# Fitting a nanobody to a FimT family protein

A phenylalanine sits on a loop of a pilus assembly FimT family protein from Photobacterium leiognathi, offering its aromatic ring amid acidic and polar neighbors. That surface was the target for a 119-residue nanobody, which a script mutated step by step, always working from the best design so far, the baseline. All structures here were modelled, and every effect on binding comes from a computed interface score rather than an experiment.

Target sequence, possibly a single domain: MAAPSFNNLFASNTMKRTSTELRGLIVAAKSEAVMRGTDVYLHTIGLTSTKTLTDNWCLIATTDATITDCDHSNVLYKVDGSQMTGLNIQRHDSYATIRIDKMNGQPDFNNSALPIDWITFEKESGKAPIYPL

Starting nanobody: QVQLQESGGGLVQAGGSLRLSCAASGITISSLRVAWYRQTPGKQRERIAIITEGGNTLYVDSVKGRFTISRDDAKNTMYLQMNSLIPEDTAVYYCNLQKETPRKTDDFWGRGTQVTVSS

The predicted pose of the binder on its target:
């Protein structure tokens, strides 16, 4: 009889899309580091350790550690938060920048693995379980 | 104008210790991430230690257990205690502050201080 609300459906799809886009960038960056033979830097920009409703953030991959601007022309890959609206999102405060080692395509922290809680997000309700990467 | 000034570098024998300091002016460090980087000639700067405004620390494996980053927000100063130094630690050391903005992370850098570890 009653259908699920439209808002619940969009929340689920937005969270799945966000996870897919972030994971896709990470996989691409690891492959790029090995293929180019150069370190690749993952930068989160516009995120903090406080879960905040924002779409004004990005995750970028670059070969130049000094590029920390979402709109820089030399960014290799980008996930732009403007396409992921309605999320409360945070980033682990120790991992604003992660270096992917050119030799093995792995992060150089945390036993060569990304932290499970590196980026976490939830729909705007603020009461939903945290959705880790 | 934001200025960061490193001090405490120098020549030290392997196994020795140094304490680097970085004094900030023109910006208050208490709400910012603080990091130390190092650079050898011909290589990109490597981030070796971070301390967040909440006091959480992270180190690269090559310095973990030997180096300790700390901050004194009242003095607007950050530190790197470097113990059990080895020749591979020879580099220019830079302090760094990061201020997060919506589309760009602003980085502030010191001028660097040389650390030379002799065998």
């Amino acid at each position: 009889m009653a259908a699920p609300s439209f808002n619940n459906l969009f929340a689920s799809n937005t969270m799945k899309r966000t996870s897919t886009e972030l994971r896709g960038l990470i996989v691409a960056a690891k492959s790029e580091a090995v293929m180019r033979g150069t370190d690749v830097y993952l930068h989160t920009i516009g995120l903090t350790s406080t879960k905040t409703l924002t779409d004004n953030w990005c995750l970028i991959a670059t070969t130049d550690a000094t590029i920390t601007d979402c709109d820089h022309s030399n960014v290799l890959y980008k996930v732009d938060g403007s396409q992921m609206t309605g999320l409360n999102i945070q980033r682990h405060d120790s991992y604003a920048t992660i270096r992917i080692d050119k030799m093995n395509g792995q992060p150089d922290f945390n036993n060569s693995a990304l932290p499970i809680d590196w980026i976490t997000f939830e729909k705007e309700s603020g009461k939903a379980p945290i959705y880790p990467l | 104008q934001v200025q960061l000034q490193e001090s405490g570098g120098g020549l030290v024998q392997a196994g020795g210790s140094l304490r680097l300091s970085c004094a900030a002016s023109g910006i208050t460090i208490s709400s910012l991430r603080v990091a130390w980087y190092r650079q050898t000639p011909g290589k990109q700067r490597e981030r070796i230690a971070i301390i967040t405004e909440g006091g959480n620390t992270l180190y690269v494996d090559s310095v973990k257990g030997r180096f300790t980053i700390s901050r004194d927000d009242a003095k607007n100063t950050m530190y790197l205690q470097m113990n059990s130094l080895i020749p591979e630690d020879t580099a220019v050391y830079y302090c760094n502050l990061q201020k997060e903005t919506p589309r760009k992370t602003d980085d502030f850098w010191g001028r660097g201080t040389q650390v030379t570890v002799s065998s």

Numbering runs sequentially along each chain, with no antibody scheme. Mutations are always in the nanobody, and target residues are labelled as such.

In the starting model, the nanobody's L58 (CDR2) and framework residues R47 and V60 gathered around target F109, while T52 hydrogen-bonded to target D93. CDR3 covered another patch, where E100 met the backbone of target G46 and L47, and residues 103 to 105 ran alongside target T68 to D71.

## Mutant 1: Y59F and R103Q

Y59F in CDR2 with R103Q in CDR3 was a predicted loss. Y59 had only grazed target F109, but R103 had formed salt bridges with target D71 and D80 and a backbone hydrogen bond with target C70. The mutant could not be placed reliably, so its contacts are unknown. Neutral glutamine cannot form salt bridges, which makes R103Q the likelier cause, though it was not tested alone.

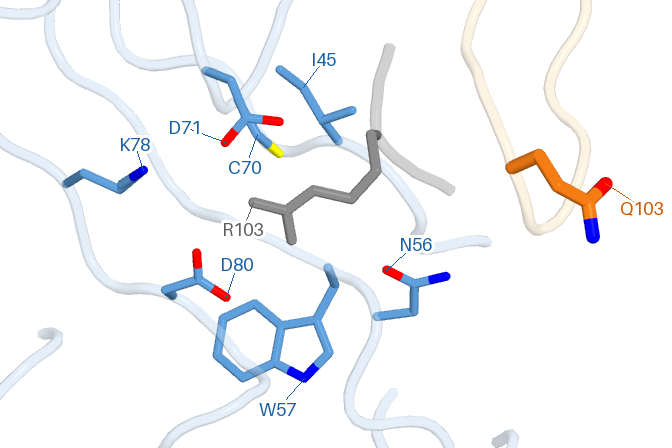
R103Q laid onto the baseline pose near target C70, D71 and D80, with the old side chain gray, the new one orange and target residues blue. Only one of the repeated predictions is pictured each time, with dashes for its possible hydrogen bonds; the discussion ignores those that don't recur across predictions.

## Mutant 2: R103Y and T105S

R103Y and T105S, both in CDR3, made a poorer predicted binder. No dependable pose emerged. Tyrosine offers bulk but no positive charge for target D71 and D80. T105 had hydrogen-bonded to target T68 through its backbone, which serine retains, so suspicion again fell mainly on position 103.

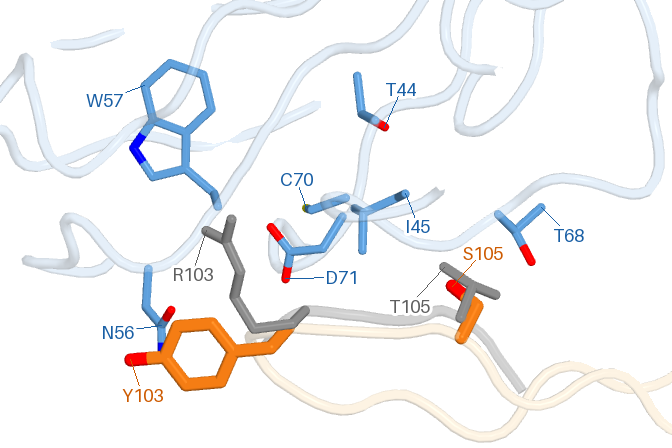
R103Y and T105S superimposed on the baseline pose, beside target T68, C70 and D71.

## Mutant 3: N56F and E100Q

The pairing of N56F in CDR2 and E100Q in CDR3 was disfavored by the calculation. The nanobody's N56 had brushed target D93 and S94, while E100 lay against target I45 and G46 and hydrogen-bonded to the backbone of target G46 and L47. The mutant's placement was uncertain. Glutamine may accept those bonds less well than a carboxylate, or phenylalanine may suit its polar surroundings poorly.

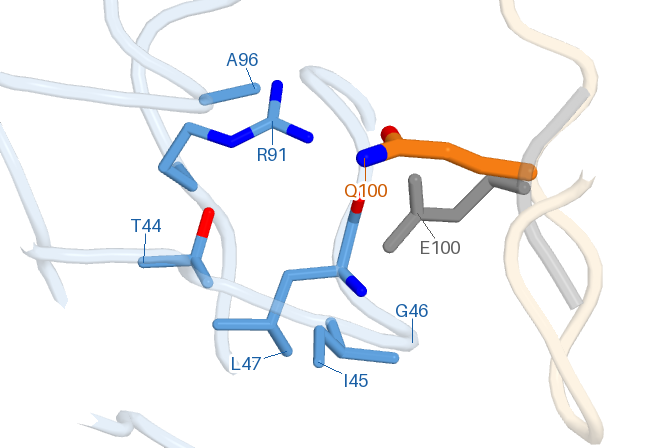
E100Q overlaid on the baseline pose near target I45, G46 and L47.

## Mutant 4: T52S and K99V

With T52S in CDR2 and K99V in CDR3, the nanobody was predicted to bind better. Serine kept threonine's hydrogen bond and close contact with target D93, and position 99 had no lasting target contact in either form. Nearby, E53 gained a salt bridge with target R91, the G54 backbone bonded to target D93, and R33 settled against target A96. Dropping a methyl group may have let CDR2 sit more snugly, although K99V could have helped indirectly. This became the baseline.

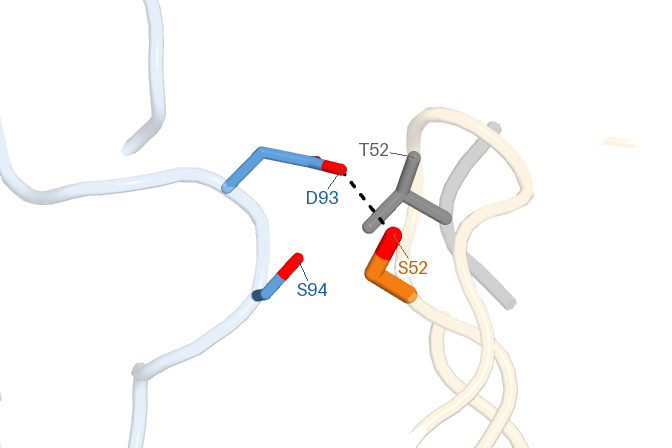
T52S beside target D93 and S94.

## Mutant 5: V34M and L58D

V34M in CDR1 and L58D in CDR2 brought a large predicted gain. Position 34 stayed off the interface. L58 had rested against target S94, Y95 and F109. Aspartate stayed in contact with the aromatic rings and added hydrogen bonds to target Y95 and the backbone of target N110. I50 also came against target Y95 and F109, while D107 lost a hydrogen bond to target T68.

An aromatic patch can have polar edges, and aspartate appears to have satisfied groups that leucine could not. The share owed to V34M is unknown. Both mutations were carried forward.

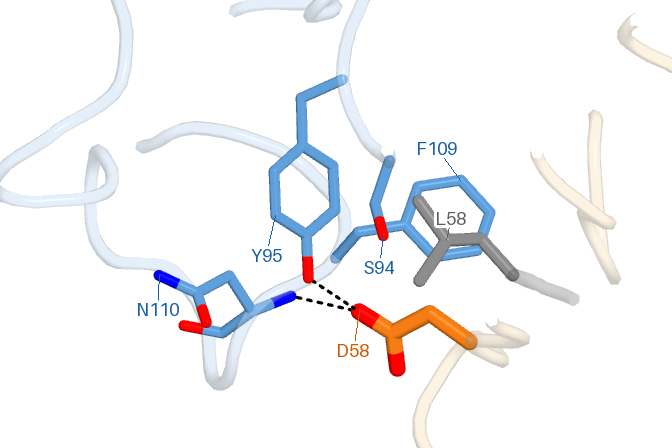
L58D among target S94, Y95, F109 and N110.

## Mutant 6: S31G and D106Y

Combining S31G in CDR1 with D106Y in CDR3 proved far inferior by the score. Neither position contacted the target consistently, before or after. Elsewhere, R47 lost a salt bridge with target D108 and I50 left target Y95, while E100 picked up target T48 and E53 moved away from the like charge of target D93. A change in loop shape is possible, but the contacts offer no direct explanation.

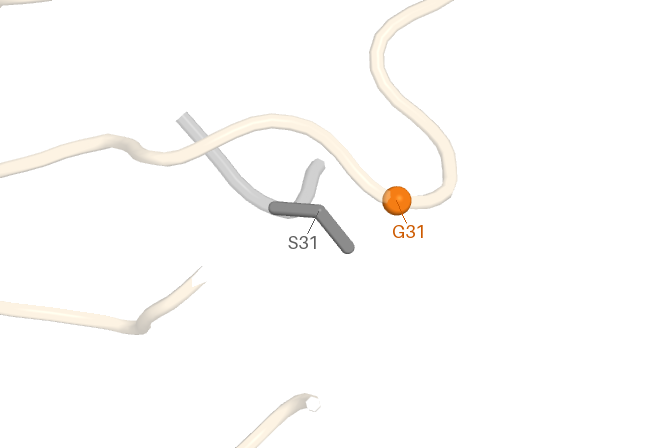
S31G, with no target residue near enough to be drawn.

## Mutant 7: Y59H and K104E

Y59H in CDR2 plus K104E in CDR3 was predicted to bind much worse. The calculation found no convincing arrangement of the complex. Y59 had been marginal at target F109, whereas K104 had leaned on target D69. Reversing its charge would put an acid beside an acid, a plausible source of repulsion.

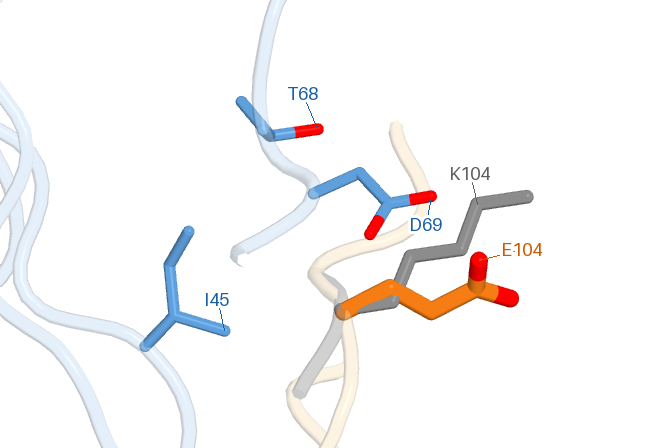
K104E placed on the baseline pose near target T68 and D69.

## Mutant 8: S52K and R103F

A large predicted loss followed S52K in CDR2 and R103F in CDR3. In this baseline, R103 touched target N56 and bonded to the backbone of target W57, in addition to its links with target C70, D71 and D80. The mutant had no trustworthy pose. Like glutamine and tyrosine, phenylalanine removed the charge facing those aspartates. Lysine may also have been too long for the spot where S52 met target D93.

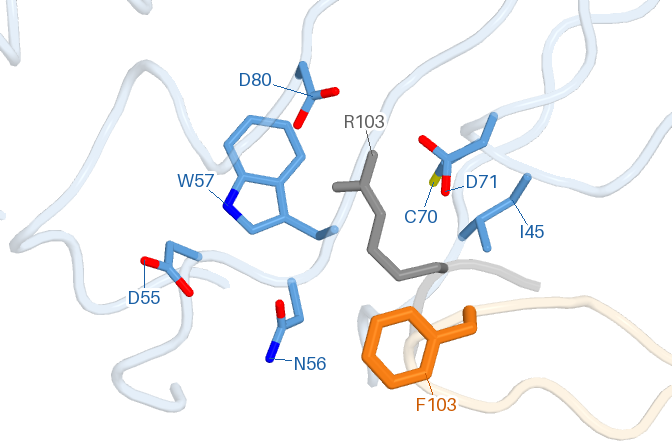
R103F overlaid on the baseline pose near target N56, W57, C70, D71 and D80.

## Mutant 9: D58E and K104N

D58E in CDR2 together with K104N in CDR3 made a much poorer predicted binder. Its position on the target was unresolved. Glutamate's extra carbon could misplace the carboxylate that had bonded to target Y95 and N110, while asparagine removed the positive charge beside target D69. Either or both could have mattered.

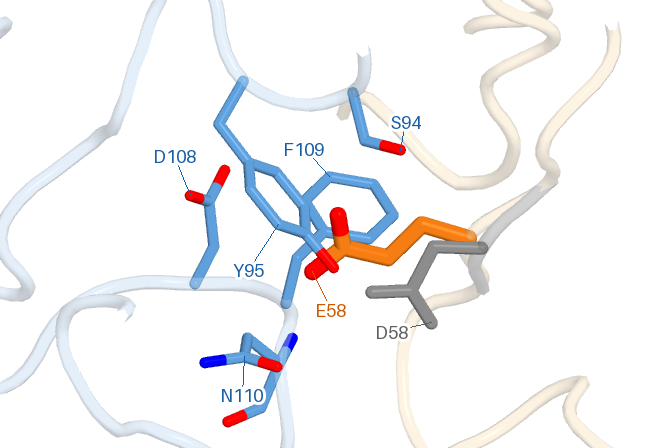
D58E superimposed on the baseline pose among target Y95, F109 and N110.

## Mutant 10: R33K and Y59K

The calculation strongly disfavored R33K in CDR1 with Y59K in CDR2. K33, like the arginine, lay against target A96 and near the like charge of target R91, and K59 still only skimmed target F109. However, I50 lost contact with target F109 and D58 lost its bond to the target N110 backbone. The damage seems to have been indirect, with no clear culprit.

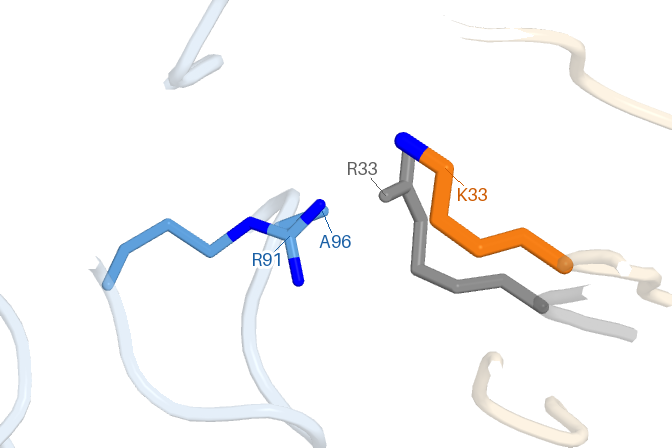
R33K near target R91 and A96.

## Mutant 11: L32N and G54K

L32N in CDR1 and G54K in CDR2 were superior by the score. Position 32 made no persistent target contact either way. G54 had offered a backbone hydrogen bond to target D93, and lysine instead lay against that residue. A positive side chain plausibly suits this acidic spot, though no salt bridge appeared and L32N may have contributed. The pair joined the baseline.

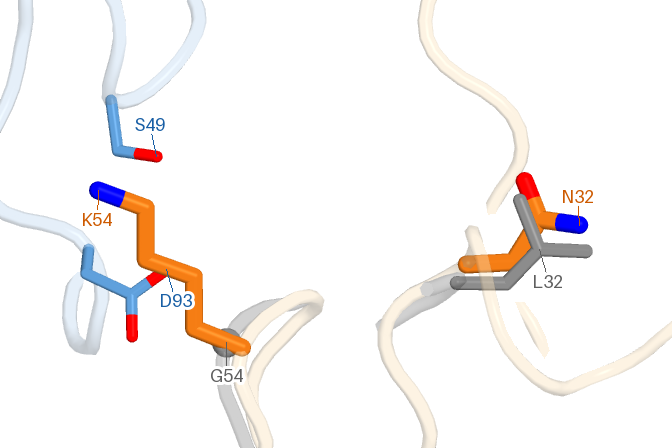
G54K and L32N, shown with target S49 and D93.

## Mutant 12: D58E and E100D

Exchanging acids, with D58E in CDR2 and E100D in CDR3, produced a large predicted loss. E58 kept the hydrogen bond to target Y95 and touched target S94, but lost target F109 and the target N110 backbone. D100 left target I45 and G46 for a salt bridge with target R91. I50 also shifted from target Y95 to S94, and K64 lost a hydrogen bond to target N111. Both charges were conserved, so side-chain reach evidently mattered at one or both positions.

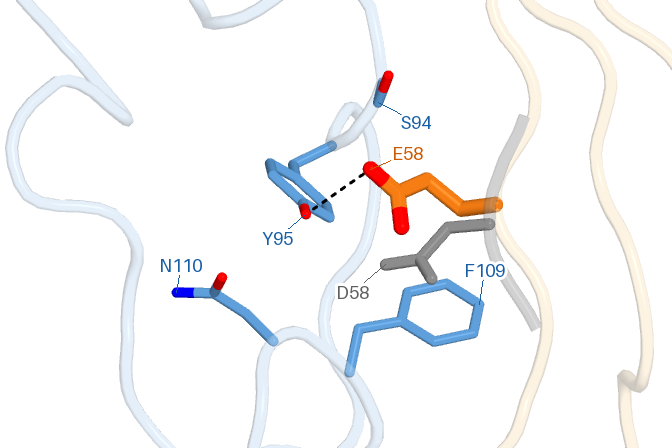
D58E beside target S94, Y95, F109 and N110.

## Mutant 13: E53Y and Y59Q

The CDR2 pair E53Y and Y59Q was predicted to bind far worse. Tyrosine touched target D93 and hydrogen-bonded to target S49, as did the neighboring K54, but E53's salt bridge with target R91 was gone. Q59 remained at the fringe of target F109. The new bonds may have been a poor trade for the charge pair, even though E53 had sat near the like-charged target D93.

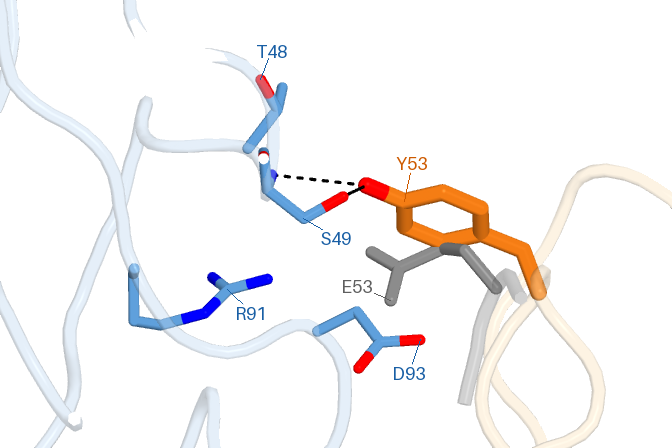
E53Y among target S49, R91 and D93.

## Mutant 14: Y59S and K104R

Y59S in CDR2 and K104R in CDR3 left predicted binding about unchanged. Serine grazed target F109 as tyrosine had, and arginine kept the contact with target D69. K54 gained a hydrogen bond to target S49, while K64 lost its bond to target N111 and R103 its bond to the target W57 backbone. Unlike glutamate and asparagine, arginine preserved the positive charge at 104, perhaps explaining the tolerance. The baseline stayed in place.

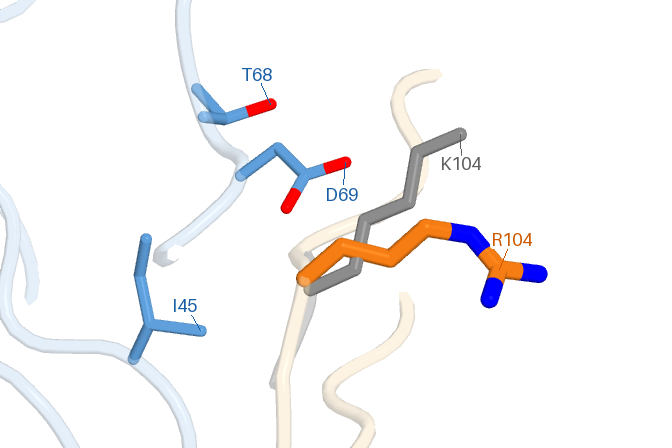
K104R next to target T68 and D69.

## Mutant 15: Y59D and D107S

Y59D in CDR2 with D107S in CDR3 was far inferior by the score. D59 remained peripheral to target F109, and S107 gave up a faint contact with target T68. D58 lost its bond to the target N110 backbone, and K64 its bond to target N111. Because serine had been tolerated at 59, losing the ring is an unlikely explanation by itself. A new acid beside D58 may have disturbed that region, but D107S cannot be excluded.

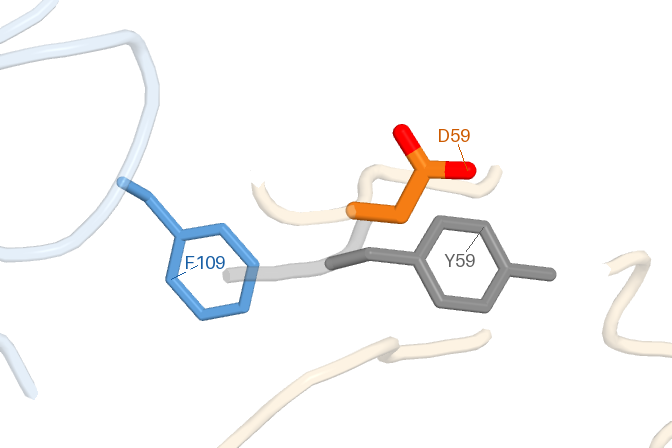
Y59D near target F109.

## What the predictions favor

The best design was mutant 11, carrying L32N, V34M, T52S, G54K, L58D and K99V. It had a confidently modelled interface and was a far better predicted binder than the starting nanobody.

Final sequence: QVQLQESGGGLVQAGGSLRLSCAASGITISSNRMAWYRQTPGKQRERIAIISEKGNTDYVDSVKGRFTISRDDAKNTMYLQMNSLIPEDTAVYYCNLQVETPRKTDDFWGRGTQVTVSS

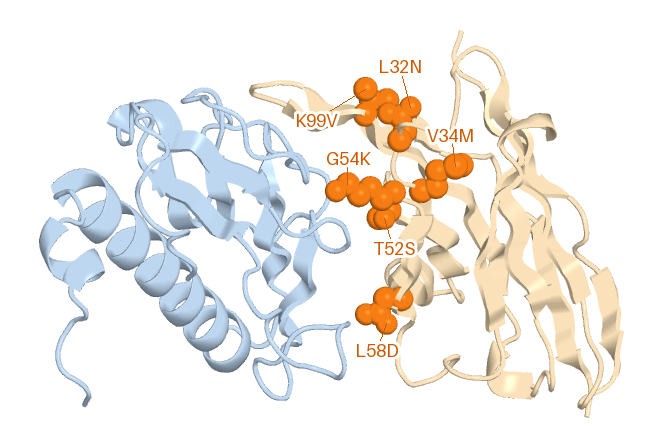
The whole final complex, with the target pale blue, the nanobody pale orange and side chains that differ from the start as orange spheres.

Every mutation was tested with a partner, so these preferences are inferences. Around target Y95 and F109, the predictions favor hydrophobic contact from I50 and V60, with a short acid at 58 that reaches target Y95 and the N110 backbone. Framework R47 and K64 complete this patch by engaging target D108 and N111. At target D93, they favor a small hydroxyl at 52 and lysine at 54, with glutamate at 53 facing target R91.

In CDR3, they favor glutamate at 100 against target I45 and G46, arginine at 103 for target D71 and D80, and lysine or arginine at 104 beside target D69. Backbone bonds from 101, 103 and 105 fasten the loop to the target.

The calculations argue against removing the positive charge at 103 or 104, lengthening D58, shortening E100 or giving up the E53 salt bridge. Even positions with little or no target contact call for care, since changes there accompanied both predicted gains and large predicted losses.